The target, an inhibitor I9 domain-containing protein from Ustilaginomycotina, has the sequence: MAEHKPYMVIFKDGTPQSAIEEQKTKVQQAGGTIKQTFDSSIMKGFAATLPDSFAQELTTASVGGKHEHIEYVEPDSEVKTV

The starting binder is an antibody Fv: VH: EVQLVESGGGLVQPKGSLKLSCAASGFTFIKYGMNWVRQAPGKGLEWVARINHKVRNYVTYYADSVKDRFTISRDDSQSMLYLQMNNLKTEDTAMYYCVRGIYGYWGQGTSVTVSS VL: DIQMTQSPASLSASVGETVTITCRASGNIDNYLAWFQQKQGKSPQLLVYNANNLLDGVPSRFSGSGSGTQYSLKINSLQPEDFGSYYCQHYLSRMLTFGGGTKLEIK

Predicted complex (target, then binder):
């Protein structure tokens, strides 16, 4: 059974909005759900539920700054606690 | 290069106070939640406190062992993390590490000794 | 909060041996688990994140496995530089909870 868990996806400074929307679309196509979008001068990204396999792929692709647009992917443990 | 440099440790008497600092560089500090983790001499690792980033409203969490005595804070304009430690006890003696995120980068630590 | 029980607390092994260190969680932590290596006098360094993802630059003789409440770190063909202390840590909740540690010593 595929497990969906909450994650944050945070983008590098200067990432085009089109690339952010493209990534949101990929999340939805993988069966995930966007829960919150962050679009401020200090931080751009989104919180979403993702299948673990997709989240692991994004995390692995982003570790060490390897991804063109994604700075990091991490579990979102704080929003869910109440 | 990501760097976390802790400072402010030293020798202090019980019931005293001390403020630790962590200077961050090599990354965009405001994007990350930050933690303090400590290690008593010859013992394991113990999480102490966390402060989240502005997007999560700078929410703070504390281990029960330090709640109401320690205060974690941050200054995003200077890329600094702080730990104000009040009413210190001998069991607070440890190396204190600044930690970025949930498991990422660790500083080298600053030593705190609480002794009469 | 979910507690971590790490075993063994200490382990003696020879170069070339294979060892396994385990962590048991008091409840399901959904692979929100990391493994760290700490050498004497140094800060901990990440080896494995999300239970089974090896950090780039970590030798392939290290591997993480497990799910639910039980997780393992396996070290194949031990090298002299692998001796030190190892910790698991979960990050399911807003706390960072560590196992008690395993001291891996040369036999």
């Amino acid at each position: 059974m595929a497990e969906h868990k909450p994650y944050m996806v945070i983008f590098k400074d200067g990432t085009p909005q089109s690339a952010i929307e493209e990534q949101k679309t990929k999340v939805q196509q993988a069966g995930g759900t966007i829960k919150q979008t962050f679009d401020s001068s200090i931080m751009k990204g989104f919180a979403a539920t993702l299948p673990d396999s997709f989240a692991q792929e994004l995390t692995t692709a982003s570790v060490g700054g390897k991804h063109e647009h994604i700075e990091y992917v991490e579990p979102d443990s704080e929003v869910k606690t109440v | 290069e990501v760097q976390l440099v802790e400072s402010g440790g030293g020798l202090v008497q019980p019931k005293g106070s001390l403020k630790l600092s962590c200077a961050a560089s090599g990354f965009t500090f405001i994007k990350y939640g930050m933690n303090w983790v400590r290690q008593a001499p010859g013992k394991g690792l113990e999480w102490v406190a966390r402060i989240n980033h502005k997007v999560r409203n700078y929410v703070t969490y504390y281990a029960d062992s330090v709640k109401d005595r320690f205060t974690i804070s941050r200054d995003d304009s200077q890329s600094m993390l702080y730990l104000q430690m009040n009413n210190l006890k001998t069991e607070d003696t440890a190396m204190y590490y600044c930690v970025r995120g949930i498991y990422g980068y660790w500083g080298q630590g600053t030593s705190v000794t609480v002794s009469s | 909060d979910i507690q971590m029980t790490q075993s063994p607390a200490s382990l003696s092994a020879s170069v070339g041996e294979t060892v396994t260190i385990t962590c048991r969680a008091s409840g399901n932590i959904d692979n929100y688990l990391a493994w760290f290596q700490q050498k004497q006098g140094k800060s901990p360094q990440l080896l494995v994140y999300n239970a089974n993802n090896l950090l780039d630059g970590v030798p392939s003789r290290f591997s993480g496995s497990g799910s639910g409440t039980q997780y393992s770190l396996k070290i194949n063909s031990l090298q002299p530089e692998d001796f030190g202390s190892y910790y698991c840590q979960h990050y399911l909740s807003r706390m960072l909870t560590f196992g008690g540690g395993t001291k891996l010593e040369i036999k």

The site spans several target strands, nearby loops and a helix. The heavy chain covers a hydrophobic patch (target Phe38, Ile42 and Met43) and the acids around it, while the light chain lies against target Tyr7, Pro75 and the helical Thr59. Numbering is sequential along each chain. Nothing here is measured: structures and binding effects alike are computed.

The first step, light-chain Tyr49→Trp, enlarges a framework residue resting on target Thr59 and Val63. Carrying it, the binder forms a predicted interaction about as strong as that of the incumbent, the best design so far, which only an improvement displaces. The indole keeps Thr59 and trades Val63 for Gln56, apparently an even exchange.

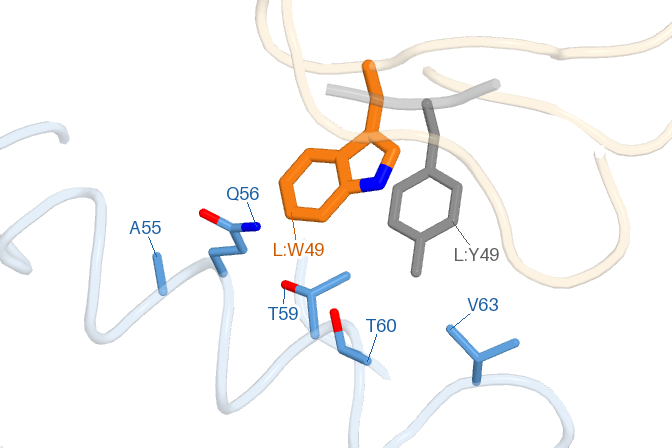
Light-chain Tyr49→Trp beside target Gln56, Thr59 and Val63, with the old side chain gray, the new one orange and the target blue. Here and below, any dashes link polar atoms that lie close in one sampled model; the text goes by what most predictions agree on, which may be fewer bonds.

Light-chain Asp30→Ile + Tyr49→Arg replaces the same tyrosine and an aspartate that touches target Lys5 near the like-charged Glu3. According to the prediction, the variant binds much as the incumbent does. The isoleucine keeps Lys5 and adds a backbone hydrogen bond to it, but the arginine only grazes the helix. Relieved repulsion may offset lost packing.

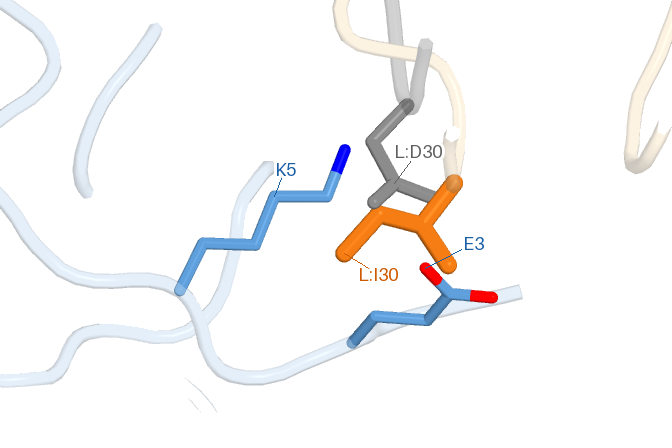
Light-chain Asp30→Ile beside target Glu3 and Lys5.

Next comes heavy-chain Arg56→Leu + light-chain Tyr32→Trp. The arginine pairs with target Asp76, hydrogen-bonds to Gln36 and lies on Phe38; the tyrosine touches target Lys5, Tyr7 and Pro75. The pair makes predicted binding weaker. Leucine reaches only target Met8, while tryptophan retains Tyr7 and Pro75. The arginine's lost polar bonds are a plausible cause, though neither mutation is isolated.

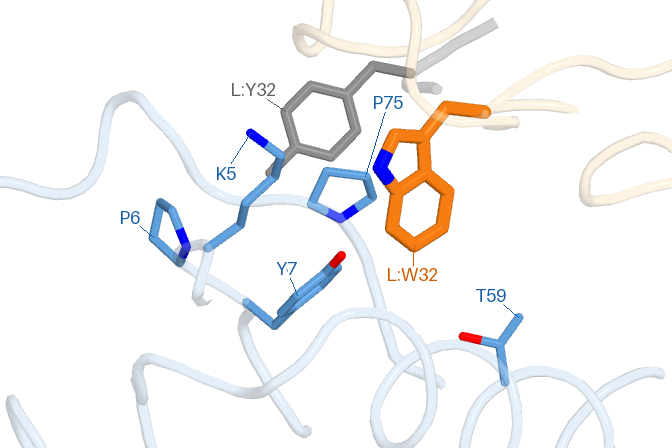
Light-chain Tyr32→Trp among target Lys5, Tyr7 and Pro75.

Light-chain Asp30→Asn + Leu92→Gly neutralizes the aspartate near target Glu3 and removes a leucine that skims target Ser77. Predicted affinity is higher, and this variant becomes the incumbent. The asparagine makes only glancing contacts and the glycine no steady ones. Reduced repulsion or a freer loop could account for the gain.

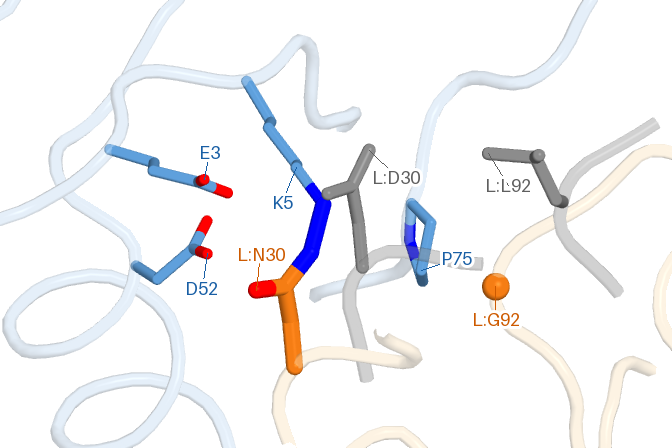
Light-chain Asp30→Asn + Leu92→Gly with target Glu3, Lys5, Asp52 and Pro75.

Heavy-chain Ile102→Pro alters a CDR-H3 residue lying against target Glu74. With proline, the modelled interaction is weaker than the incumbent's. The ring scarcely reaches Glu74, although heavy-chain His53 gains a hydrogen bond to that acid. Proline probably fills the space less well and may constrain the loop.

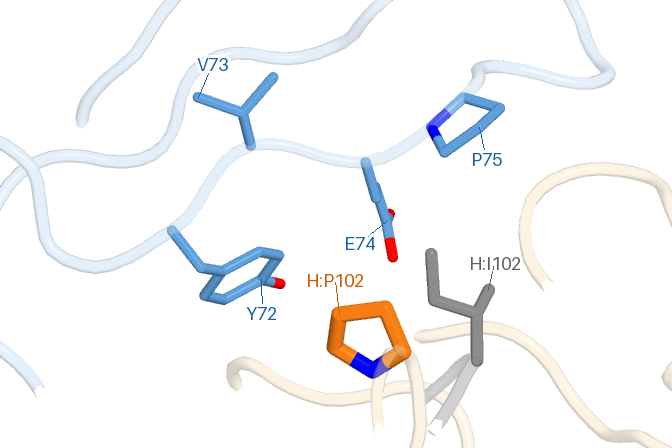
Heavy-chain Ile102→Pro beside target Glu74 and Pro75.

Heavy-chain Val55→Ala + light-chain Tyr32→Leu shrinks two residues. The valine sits on target Phe38 and Met43; the tyrosine now hydrogen-bonds to target Tyr7 and Asp52 and touches Pro75. The variant is predicted to bind about as well as the incumbent. Alanine keeps both hydrophobic partners, whereas leucine keeps only Pro75. A new salt bridge from heavy-chain Arg50 to target Glu74 may compensate.

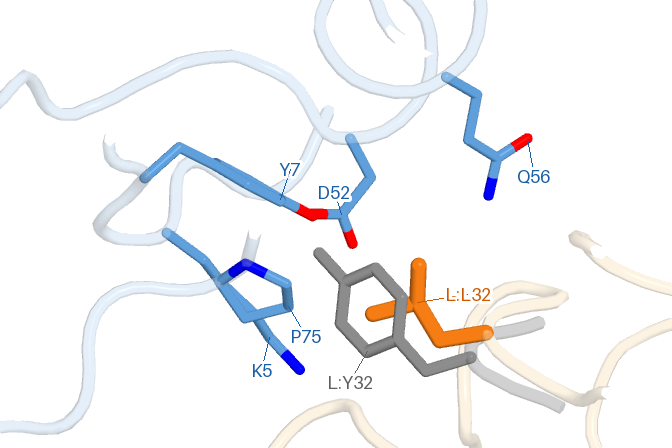
Light-chain Tyr32→Leu near target Tyr7, Asp52 and Pro75.

Heavy-chain Lys31→Asp + Ile102→Glu changes the isoleucine on target Glu74 and a lysine that bridges target Asp13 and Glu71 while hydrogen-bonding to Phe11 and Tyr72. These mutations make computed binding far weaker. No reliable pose emerges, so new contacts cannot be assigned. Two added carboxylates facing an acidic surface would be expected to repel it.

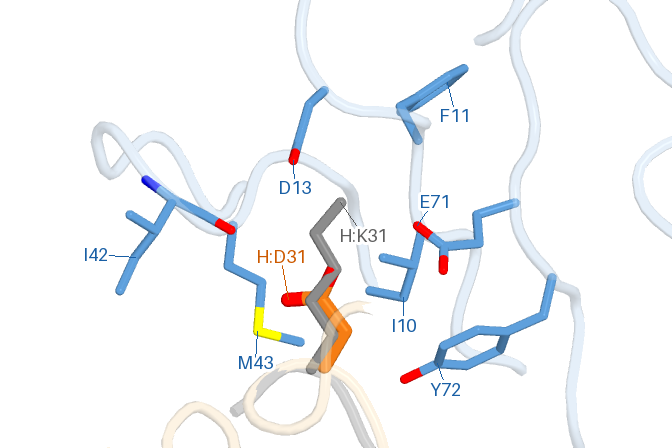
Heavy-chain Lys31→Asp, laid onto the earlier design's pose, near target Phe11, Asp13 and Glu71.

In light-chain Asn50→Asp + Tyr91→Gln, the outgoing asparagine brushes target Gln56 and Thr59, and the tyrosine brushes Pro75. Predicted affinity is far lower than the incumbent's, and the binder cannot be placed with confidence. Such faint original contacts do not explain so large a loss.

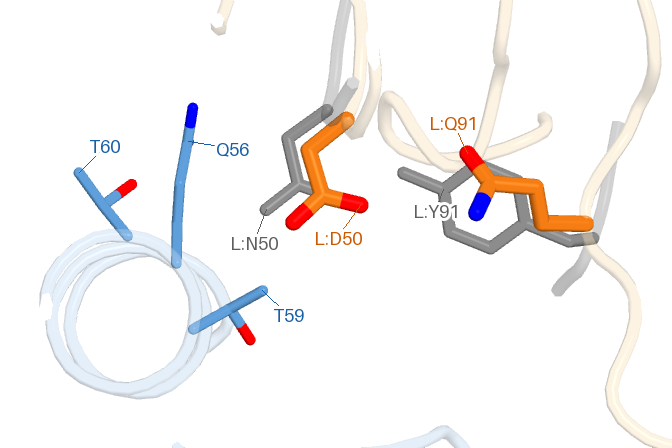
Light-chain Asn50→Asp + Tyr91→Gln with target Gln56, Thr59 and Thr60.

Light-chain Tyr32→Arg replaces the ring bonded to target Tyr7 and Asp52. The resulting interaction roughly matches the incumbent's in the model. Arginine still hydrogen-bonds to Tyr7 and lies on target Pro75, suggesting that a long side chain with a polar tip can do much of the ring's work.

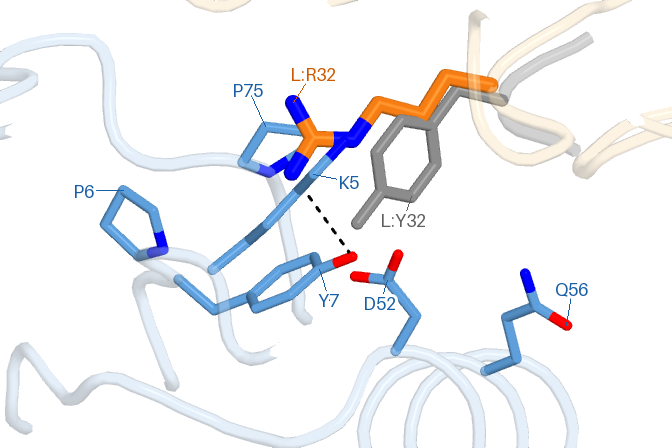
Light-chain Tyr32→Arg near target Tyr7, Asp52 and Pro75.

The next step is heavy-chain Tyr32→Lys + light-chain Tyr91→Met. The first tyrosine rests on target Glu71 and Tyr72, hydrogen-bonding to the acid; the second skims Pro75. The prediction has this variant binding worse than the incumbent. Lysine forms a salt bridge with Glu71 and still touches Tyr72, while methionine stays peripheral. The charge pair may be a poor substitute for a ring, but either mutation could be responsible.

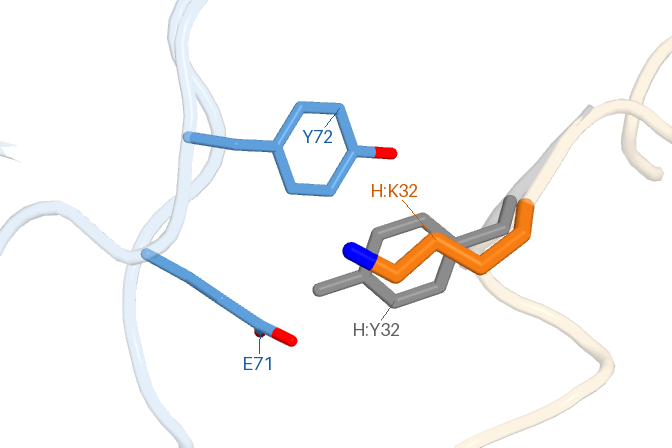
Heavy-chain Tyr32→Lys beside target Glu71 and Tyr72.

Heavy-chain Arg56→Asp + light-chain Arg94→Lys exchanges the arginine paired with target Asp76 and another that hardly reaches Ser77. The change makes predicted binding far weaker. Lysine settles against Ser77, but the aspartate faces Asp76 with a like charge, and the bond to target Gln36 disappears. Together with the earlier leucine variant, this suggests that heavy-chain Arg56 is an anchor.

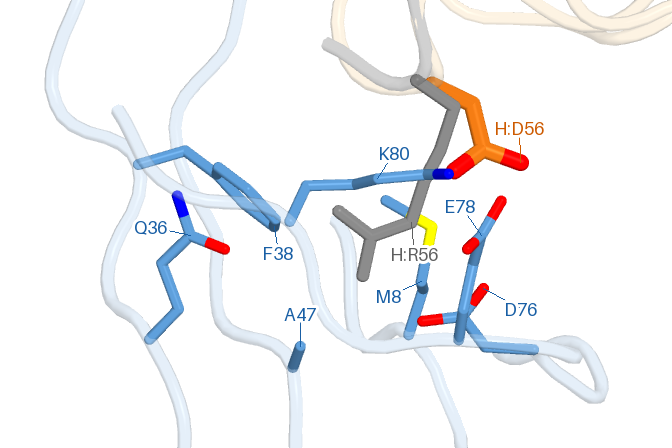
Heavy-chain Arg56→Asp among target Met8, Gln36, Phe38 and Asp76.

Heavy-chain His53→Ile + Val59→Tyr alters CDR-H2 residues touching target Met43 and Glu78, respectively. Computed affinity is far lower than the incumbent's. Both replacements keep those partners, so the local contacts explain little. Heavy-chain Lys31, however, loses its salt bridge to target Glu71, which may reflect a disturbance of the neighbouring loop.

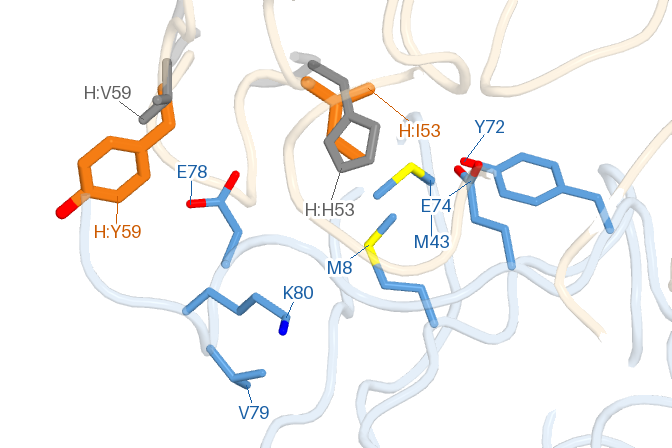
Heavy-chain His53→Ile + Val59→Tyr with target Met43, Tyr72 and Glu78.

Heavy-chain Ile102→His returns to the residue against target Glu74. Carrying histidine, the binder forms a weaker predicted interaction than the incumbent. The imidazole touches both Glu74 and Pro75, so lost contact is not the explanation. Since proline also falls short, isoleucine's branched, nonpolar shape may be what fits here.

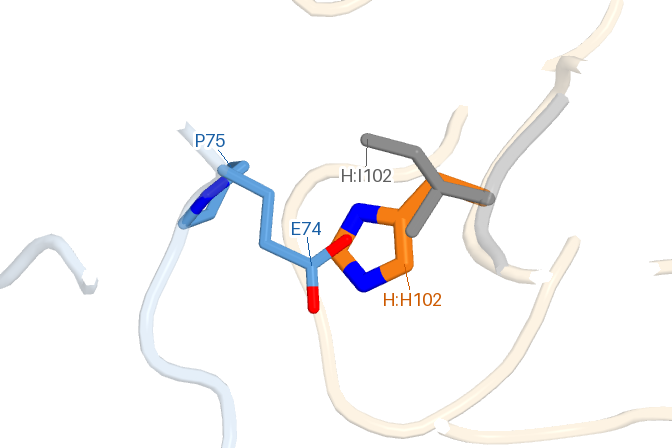
Heavy-chain Ile102→His beside target Glu74 and Pro75.

Light-chain Tyr32→Trp + Arg94→Pro changes the tyrosine contacting target Tyr7, Asp52 and Pro75, and the arginine at the edge of Ser77. According to the model, the variant binds about as well as the incumbent. Tryptophan gives up Asp52 but extends to target Ala55 and Gln56, and proline rests on Ser77. Heavy-chain Arg50 gains target Glu74 as heavy-chain Asn52 loses Glu78, so gains and losses may cancel.

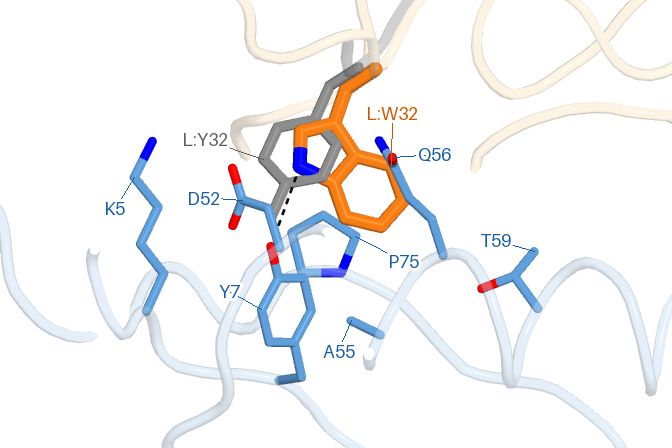
Light-chain Tyr32→Trp among target Tyr7, Ala55, Gln56 and Pro75.

Light-chain Tyr32→Trp + Tyr91→Thr combines the same enlargement beside target Tyr7 with trimming of the ring that skims Pro75. This makes predicted binding stronger, and both mutations join the incumbent. Tryptophan hydrogen-bonds to target Tyr7 and lies against it, Ala55 and Gln56; threonine remains marginal. Heavy-chain Arg50, His53 and Tyr103 gain target Glu74, Met8 and Thr59, respectively. Because tryptophan brings no net gain in its other pairings, the smaller threonine may help the interface settle, though it is never tested alone.

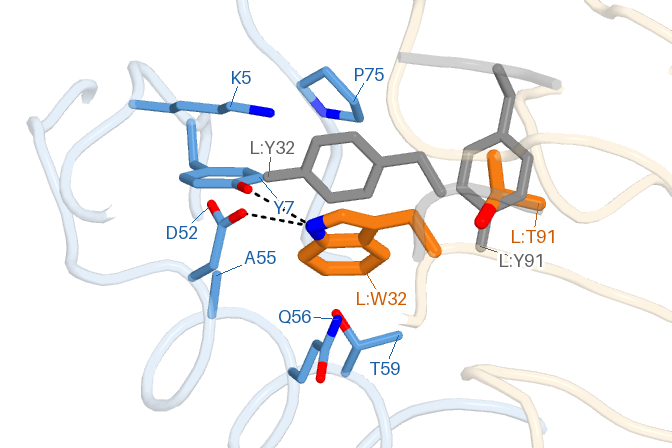
Light-chain Tyr32→Trp + Tyr91→Thr with target Tyr7, Ala55, Gln56 and Pro75.

Heavy-chain Tyr32→Phe removes the hydroxyl bonded to target Glu71 from the ring resting on Glu71 and Tyr72. Predicted affinity is higher, and the mutation is kept. The ring retains both packing partners, while heavy-chain His53 gains a hydrogen bond to target Tyr72, and heavy-chain Ile102 and Tyr103 reach target Pro75 and Val63. The hydroxyl's bond may not repay the cost of shedding water, or its removal may allow closer seating.

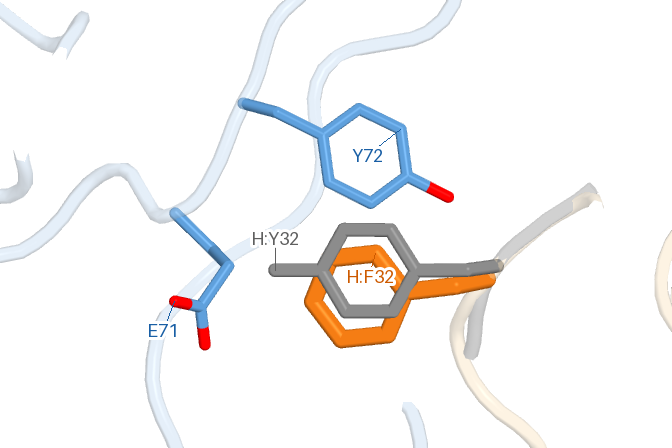
Heavy-chain Tyr32→Phe beside target Glu71 and Tyr72.

The best design overall is: VH: EVQLVESGGGLVQPKGSLKLSCAASGFTFIKFGMNWVRQAPGKGLEWVARINHKVRNYVTYYADSVKDRFTISRDDSQSMLYLQMNNLKTEDTAMYYCVRGIYGYWGQGTSVTVSS VL: DIQMTQSPASLSASVGETVTITCRASGNINNWLAWFQQKQGKSPQLLVYNANNLLDGVPSRFSGSGSGTQYSLKINSLQPEDFGSYYCQHTGSRMLTFGGGTKLEIK

It carries heavy-chain Tyr32→Phe and light-chain Asp30→Asn + Tyr32→Trp + Tyr91→Thr + Leu92→Gly. It is predicted to bind far better than the starting antibody, with a confidently modelled interface.

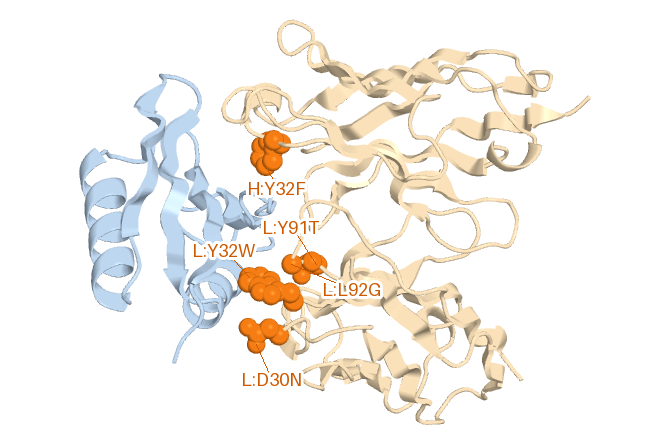
The whole final complex, with the target pale blue, the binder pale orange and side chains that differ from the start as orange spheres.

Against this target, the predictions favor positive charges facing the acids: heavy-chain Lys31 at target Asp13 and Glu71, heavy-chain Arg56 at Asp76, and heavy-chain Arg50 at Glu74. Among these they favor nonpolar packing, with heavy-chain Phe32 on target Glu71 and Tyr72, and heavy-chain Ile102 on Glu74 and Pro75. The patch around target Met43 takes heavy-chain His53 and a small hydrophobic residue at heavy-chain position 55.

On the light chain, the favored combination is neutral Asn30, Trp32 spanning target Tyr7 and the helix, and small residues at positions 91 and 92, although all of these arrive in pairs. Light-chain positions 32 and 49 tolerate varied side chains. The predictions disfavor proline or histidine at heavy-chain position 102, both variants lacking heavy-chain Arg56, and the joint replacement of heavy-chain His53 and Val59. Most consistently they disfavor added negative charge: every variant that introduces an acid is predicted to bind far worse.